# Fitting a helical minibinder to ribosomal protein uL24

The target, large ribosomal subunit protein uL24 from Bacillota, posed a problem of mixed chemistry. The site ran across strands, loops and a short helical stretch, where valines and isoleucines lay among lysines, arginines and acidic residues. A binder had to cover the greasy parts while accommodating the charges beside them. Every structure and outcome here was computed, and experiments might tell a different story.

Target sequence: MKIKRDDTVIVISGDDKGTKGKVIATSPEENKVIVSGVHVVNKHTKARKEGDQAGIIKVEGAIYADKVLLYCDNCKKGVRTAYSIENGKKTRVCAKCRKKI

Starting design, a minibinder of 94 residues: GNELIELILERFRDILRRKLNGRDAEKFERLVRKFLEDNYDEEFENNLNTLASLIYFIAQLKGRGFGLDYDDFFDDFAEAAREAYYEFRRRRQQ

Modelled complex:
């Protein structure tokens, strides 16, 4: 999986298409990610004995990593990645503008 | 290693042992530990909603393979994570 935590991505398919957000977490084993502001669902929490109140919290549901592209700030869109090799080290870059991402 | 992760896992272990046999509980705990360690960020030390999203992710992706009731499982784990979060915050405040 090329998507990493803290990457900025844009959703390219499904109900959240066009939404941009930061990757909160990844699970390479399931090929899934959670992205801030994407697939947001409301979950009810139970009231507990310690005086806490039942409530509604918003959580991001998992989506397949195939549903997103890395967002390039320079190109202002989702892009394919490429690699630049300098002194034997690979650096991930935007395939269009070659800026590091 | 991480104190918040250990506080979470301590509480999750008790829940898992009530819901699963010992072998499955140990397997699930290892999956949760790996997931939390791989995705750890200082942000969940200060943002309960981000932590809740991680717990939902675990419930959604890992619990079904163990036959756990997804909604009840999330509620129990979210409460345990919330308790761990506040204990962690209390220790850091003084």
């Amino acid at each position: 999986m090329k998507i990493k935590r803290d990457d900025t991505v844009i959703v390219i398919s499904g109900d959240d298409k066009g939404t941009k957000g930061k990757v909160i977490a990844t699970s390479p084993e399931e090929n899934k990610v959670i992205v801030s502001g994407v697939h947001v669902v409301n979950k009810h929490t139970k009231a507990r004995k310690e005086g806490d109140q039942a409530g509604i919290i918003k959580v991001e549901g998992a989506i397949y990593a195939d549903k997103v592209l890395l967002y390039c700030d320079n190109c202002k869109k989702g892009v394919r990645t490429a690699y630049s090799i300098e002194n034997g080290k690979k650096t991930r870059v935007c395939a269009k503008c070659r800026k590091k991402i | 290693g991480n104190e918040l992760i250990e506080l979470i896992l301590e509480r999750f272990r008790d829940i898992l042992r009530r819901k699963l046999n010992g072998r499955d509980a140990e397997k699930f705990e290892r999956l949760v530990r790996k997931f939390l360690e791989d995705n750890y960020d200082e942000e969940f030390e200060n943002n309960l909603n981000t932590l809740a999203s991680l717990i939902y992710f675990i419930a959604q992706l890992k619990g079904r393979g163990f036959g756990l009731d997804y909604d009840d499982f999330f509620d129990d784990f979210a409460e345990a994570a919330r308790e761990a979060y506040y204990e962690f915050r209390r220790r850091r405040q003084q």

Each step mutated the current lead, the best binder up to that point, and was judged against it.

## Step 1: Y56F and Q60E

The binder's Tyr56 lay against target Val41, Lys43, Val59 and Gly61, while its Gln60 hydrogen-bonded to the backbone of target Ala62. With Y56F and Q60E, predicted affinity was essentially unchanged, and neither was kept. Phe56 made the same contacts, suggesting that the ring mattered more than the hydroxyl. Glu60 lost the hydrogen bond.

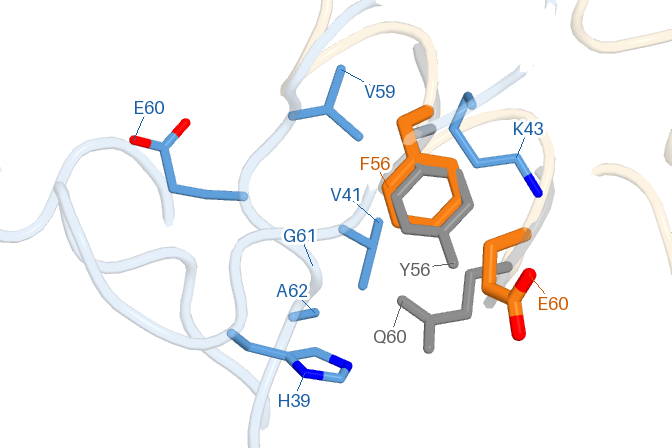
Y56F and Q60E near target Val41, Lys43, Val59 and Ala62, with old side chains gray, new ones orange and target residues blue. Throughout, dashed lines are the polar contacts of just the one model drawn; the discussion ignores those that don't recur across predictions.

## Step 2: Y56F and F57Y

Y56F came next with F57Y, which altered a binder ring resting on target Ala25, Thr26, Ser27, Lys32, Val33, Ile34 and Ala62. The pair was predicted to weaken binding and was dropped. The complex could not be modelled reliably. Since Phe56 had been tolerated earlier, burying the new Tyr57 hydroxyl was the likelier problem, though it was never tested alone.

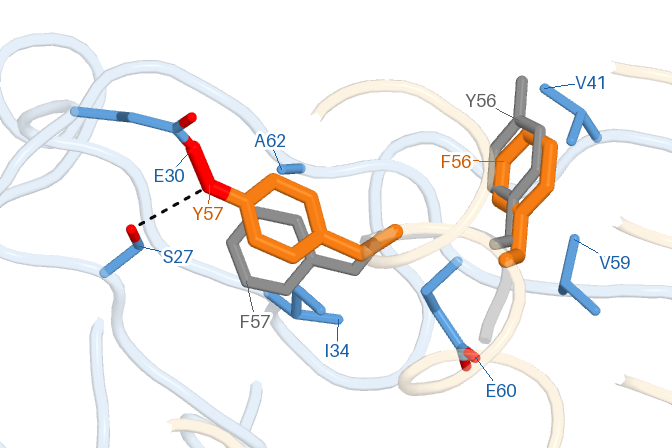
F57Y and Y56F with target Ser27, Ile34, Val41, Val59 and Ala62.

## Step 3: Q60E and A78V

Q60E again replaced the amide bonded to target Ala62, while A78V enlarged a binder residue with no lasting target contact. Predicted affinity held level, so the current lead stayed. Val78 reached target Ile57, and Glu60 only grazed target Gly61 and Ala62. A small gain and loss may have cancelled, or both may have been negligible.

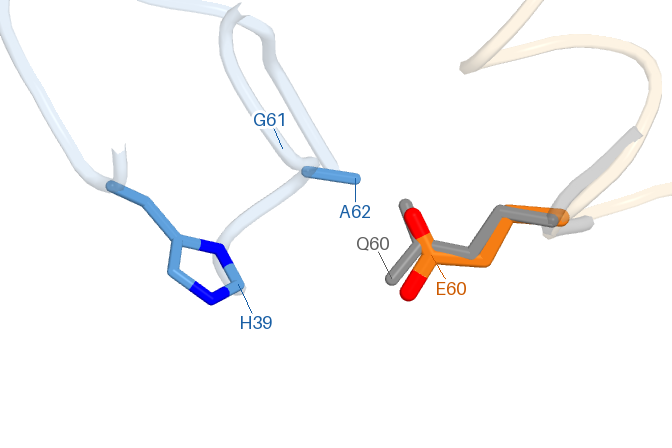
Q60E beside target His39, Gly61 and Ala62.

## Step 4: Y86R

The binder's Tyr86, in helix 5, had no regular contact with the target. Y86R was computed to be unfavorable and was discarded. No dependable binding mode emerged, and the contacts offered no explanation. Perhaps the ring supported the binder's own fold.

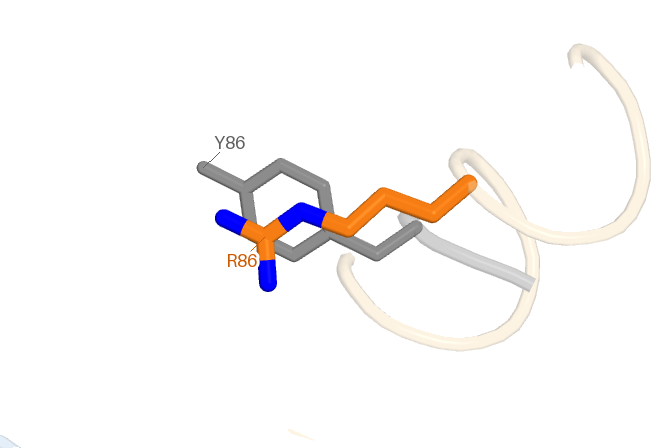
Y86R, with no target residue near enough to be drawn.

## Step 5: F74R

F74R replaced a binder ring that leaned on target Lys43 and Ile57. Predicted affinity fell, and Phe74 stayed. The binder's placement became uncertain. An arginine would plausibly cover the isoleucine less well while bringing positive charge up to the lysine.

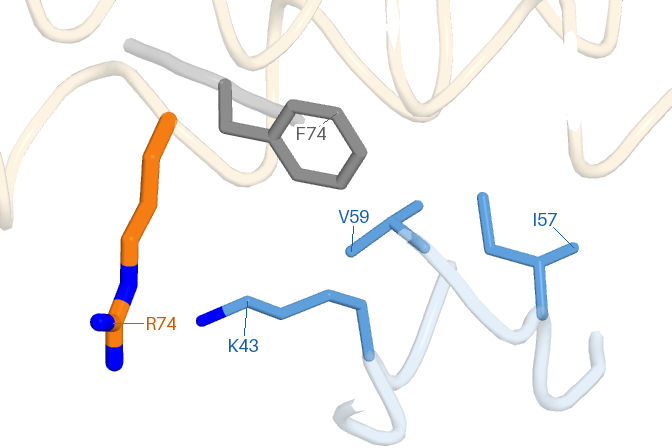
F74R near target Lys43, Ile57 and Val59.

## Step 6: N39V and S53Y

The binder's Asn39 touched target Ala25 and hydrogen-bonded to the Thr26 backbone, and its Ser53 bonded to both backbone and side chain of target Glu60. Together, N39V and S53Y were predicted to weaken binding severely and were rejected. No convincing complex remained. Valine has no side-chain hydrogen-bonding group and tyrosine needs far more room than serine, so either could have been responsible.

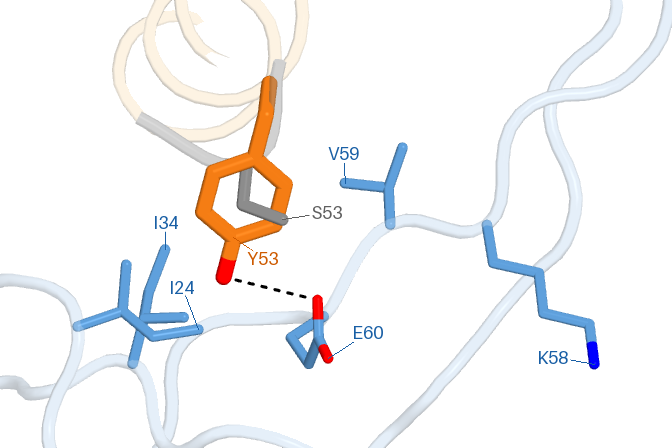
S53Y among target Ile24, Ile34, Lys58, Val59 and Glu60.

## Step 7: A52L, A78V and R82L

A52L, A78V and R82L all added hydrophobic character. The binder's Ala52 had brushed target Ile57 and Val59, Arg82 had skimmed target Asp52, and Ala78 had been out of reach. Predicted affinity rose, and this became the current lead.

Leu52 settled against target Ile57, Val78 lightly met target Thr45, and Leu82 made no sustained contact, while the binder's Phe57 lost some of its packing. Better burial of the target isoleucine was a reasonable explanation, but no mutation was isolated.

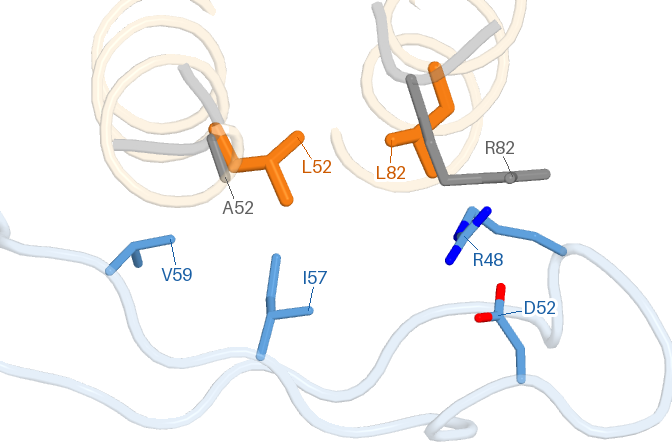
A52L and R82L with target Arg48, Asp52, Ile57 and Val59.

## Step 8: N39H

N39H put a ring in place of the binder amide beside target Ala25 and Thr26. It was computed to be unfavorable and was not retained. Yet His39 preserved those contacts and added packing and a backbone hydrogen bond with target Arg5, so the contacts did not explain the loss.

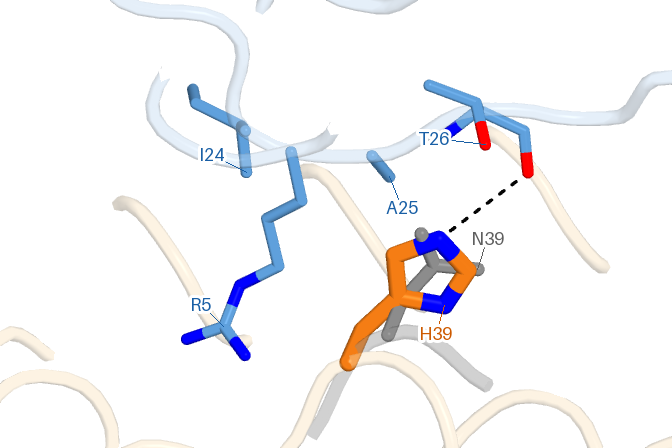
N39H near target Arg5, Ile24, Ala25 and Thr26.

## Step 9: D41S

The binder's loop residue Asp41 formed a salt bridge with target Arg5 but also sat near the negative charge of target Asp6. D41S was predicted to strengthen binding and was carried forward. Ser41 made only slight contact with Arg5, and the binder's Phe57 now reached target Glu30. Relieving the repulsion apparently outweighed losing the salt bridge.

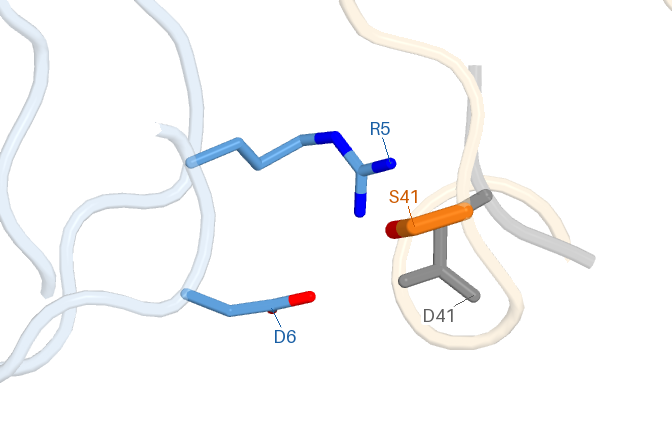
D41S beside target Arg5 and Asp6.

## Step 10: F35N, L52N and Y56S

F35N, L52N and Y56S made three binder positions small or polar. Phe35 had rested on target Ser27, Leu52 on target Ile57, and Tyr56 on the patch around target Val41 and Val59. Predicted affinity fell steeply, and the set was abandoned. The docking was no longer well defined, probably because so much nonpolar surface disappeared at once.

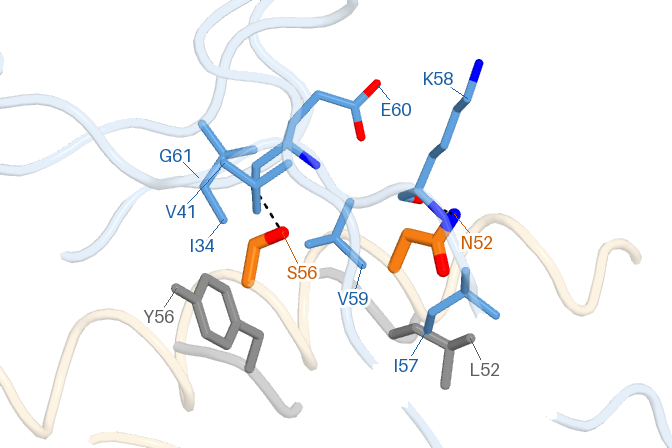
Y56S and L52N with target Val41, Ile57, Val59 and Gly61.

## Step 11: E45D

E45D shortened an acidic binder residue that stood clear of the target. The mutation was predicted to weaken binding, so Glu45 remained. Asp45 made no contact either, although elsewhere the binder's Phe44 gained target Ile24 and its Phe57 lost target Glu30. Aspartate's poorer helix propensity may have unsettled helix 3.

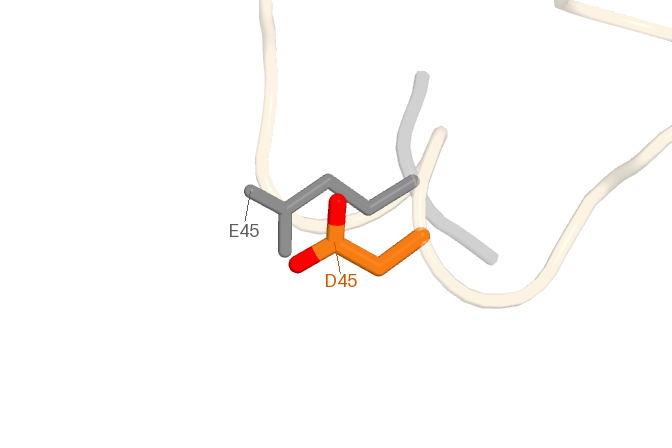
E45D, with no target residue within drawing range.

## Step 12: F74I and E83Y

F74I changed the binder ring on target Lys43 and Ile57, and E83Y changed a residue without a stable partner. The combination was computed to be unfavorable and was set aside. Tyr83 found target Glu50, but Ile74 lost hold of the target, and the binder's Tyr56 slipped off target Val41 and Gly61. Taken with F74R, this suggested that position 74 needed both reach and a nonpolar face.

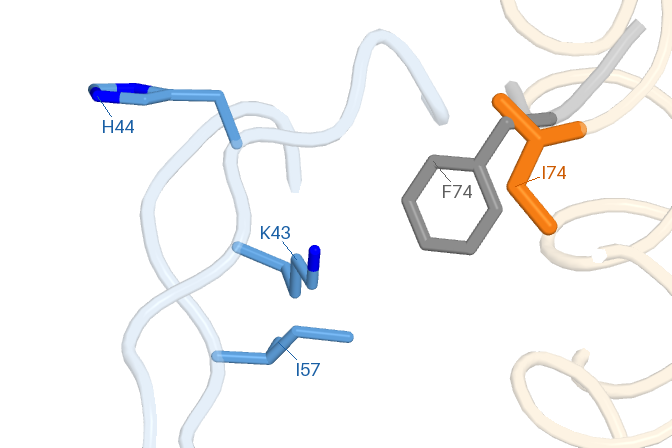
F74I near target Lys43, His44 and Ile57.

## Step 13: T50V and S53Y

T50V removed a hydroxyl from the binder residue lying on target Ile24, and S53Y replaced the serine bonded to target Glu60. Predicted affinity dropped sharply, leaving the current lead in place. No trustworthy arrangement was found. Tyr53 was common to this step and step 6, which pointed toward crowding there without proving it.

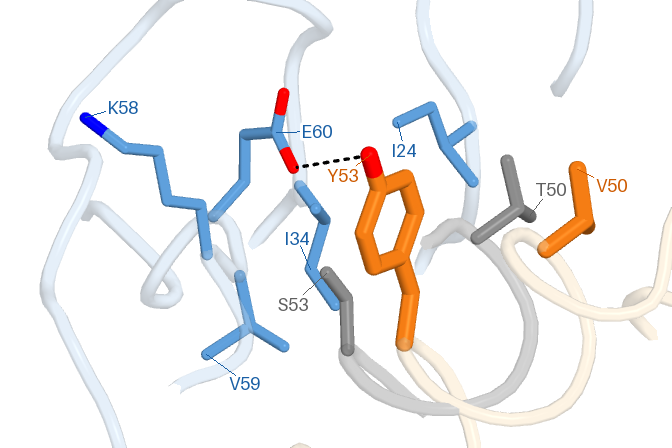
S53Y and T50V with target Ile24, Ile34, Val59 and Glu60.

## Step 14: F35M and E79S

F35M exchanged the binder ring on target Ser27 for a flexible chain. E79S removed an acid that had initially paired with target Arg48 but by now had no persistent contact. The pair was predicted to strengthen binding greatly and became the current lead.

Met35 still lay on target Ser27, and Ser79 just reached target Arg48. The binder's Asn39 gained a backbone hydrogen bond to target Arg5, its Phe44 met target Ile24, and its Tyr56 extended to target Glu60, whose backbone bond to Ser53 was lost. The binder seemed to have reseated slightly.

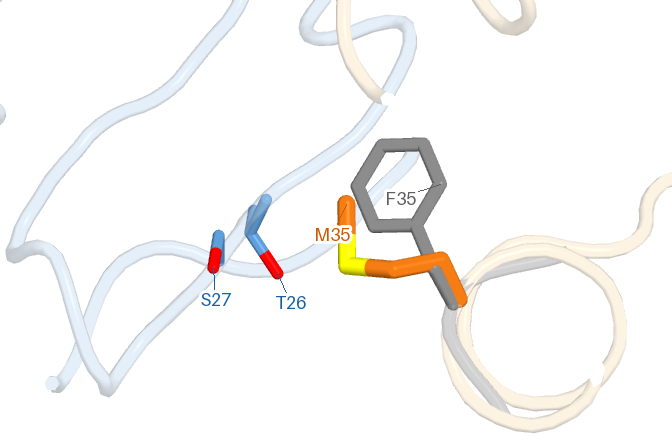
F35M beside target Thr26 and Ser27.

## Step 15: S53N

S53N modestly enlarged the binder serine that still hydrogen-bonded to target Glu60. It was computed to be strongly unfavorable and was rejected. Asn53 kept that bond and added contact with target Val59, but the binder's Met35 left target Ser27 and its Asn39 lost the bond to target Arg5. As with tyrosine, extra bulk here probably disturbed the wider fit.

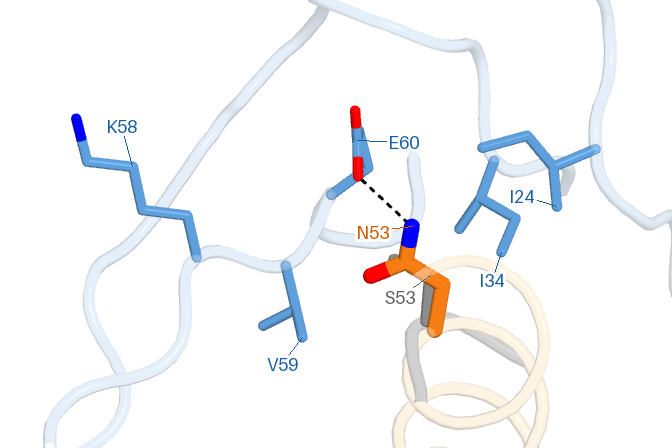
S53N among target Ile24, Ile34, Val59 and Glu60.

## Step 16: S79E

S79E restored glutamate where the binder's serine lightly touched target Arg48. Predicted affinity hardly moved, and Ser79 was retained. Glu79 formed no lasting contact. This reversal implied that F35M had supplied most of the gain in step 14, perhaps because methionine could adapt where a rigid ring could not.

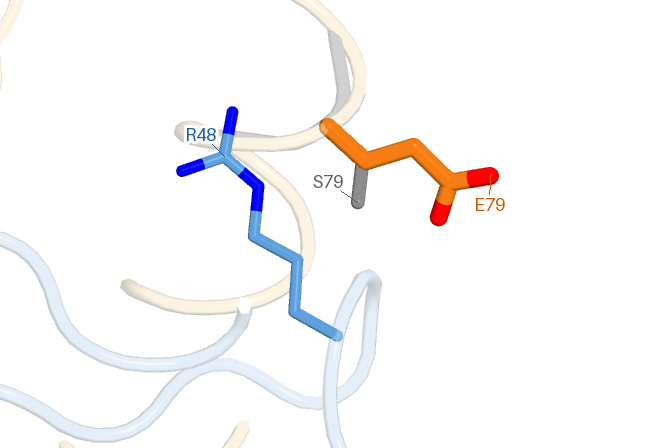
S79E near target Arg48.

## Step 17: L61F and E83K

L61F enlarged the binder leucine against target Glu30, and E83K reversed a charge in marginal contact with target Lys49. Predicted affinity fell, and neither was adopted. Phe61 lay on target Lys32 instead, Lys83 had no partner, and the binder's Phe44 lost target Ile24. Either the larger ring or added positive charge near a basic loop could have been responsible.

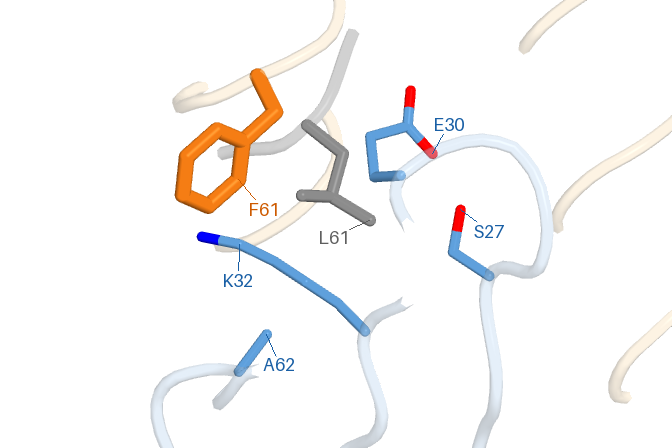
L61F with target Ser27, Glu30, Lys32 and Ala62.

## Step 18: T50G, F57M and D72Q

T50G and D72Q changed binder residues that only skimmed target Ile24 and Lys46, respectively, while F57M replaced the ring spread across target Ala25, Ile34 and their neighbors. The set was predicted to weaken binding markedly and was discarded.

Met57 missed target Lys32 and Val33, Gly50 still only brushed Ile24, and Gln72 lost contact. The binder's Met35 and Gln60 also lost their partners. Reduced packing and a helix-loosening glycine were both plausible causes.

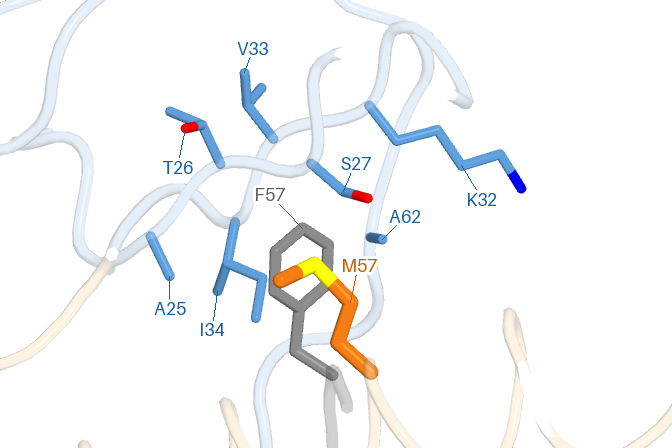
F57M with target Ala25, Ser27, Lys32, Val33, Ile34 and Ala62.

## The resulting design

The best design came from step 14 and carried F35M, D41S, A52L, A78V, E79S and R82L. Its predicted affinity was far above that of the start, and its interface was modelled with confidence.

Final sequence: GNELIELILERFRDILRRKLNGRDAEKFERLVRKMLEDNYSEEFENNLNTLLSLIYFIAQLKGRGFGLDYDDFFDDFVSAALEAYYEFRRRRQQ

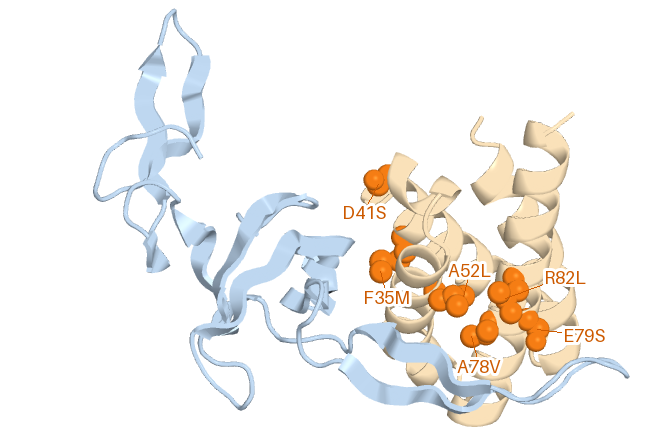
The whole final complex, with the target pale blue, the binder pale orange and side chains that differ from the start as orange spheres.

## What this target wants

The predictions favored a nonpolar core built on the binder's helices 4 and 5. Phe57 covered the target surface around Ala25 and Ile34, an aromatic ring at 56 covered target Val41 and Val59, and Leu52, Phe74 and Val78 gathered around target Ile57. Flexible methionine was preferred to phenylalanine at binder position 35, against target Ser27.

Among polar binder residues, the predictions favored a small serine at 53 bonded to target Glu60, asparagine at 39 by the target Thr26 backbone, and neutral serine at 41 beside target Arg5 and Asp6. Salt bridges lined the rim, from binder Glu43, Lys62 and Asp76 to target Lys22, Glu29 and Glu30, and Arg48, respectively, though none was tested directly. Binder positions 60 and 79 appeared tolerant.

The predictions argued against bulk at binder position 53, an acid at 41, replacing Phe57 or Phe74, and stripping the core of nonpolar surface. Even the binder's Glu45 and Tyr86, away from the interface, were better left alone than changed to aspartate and arginine.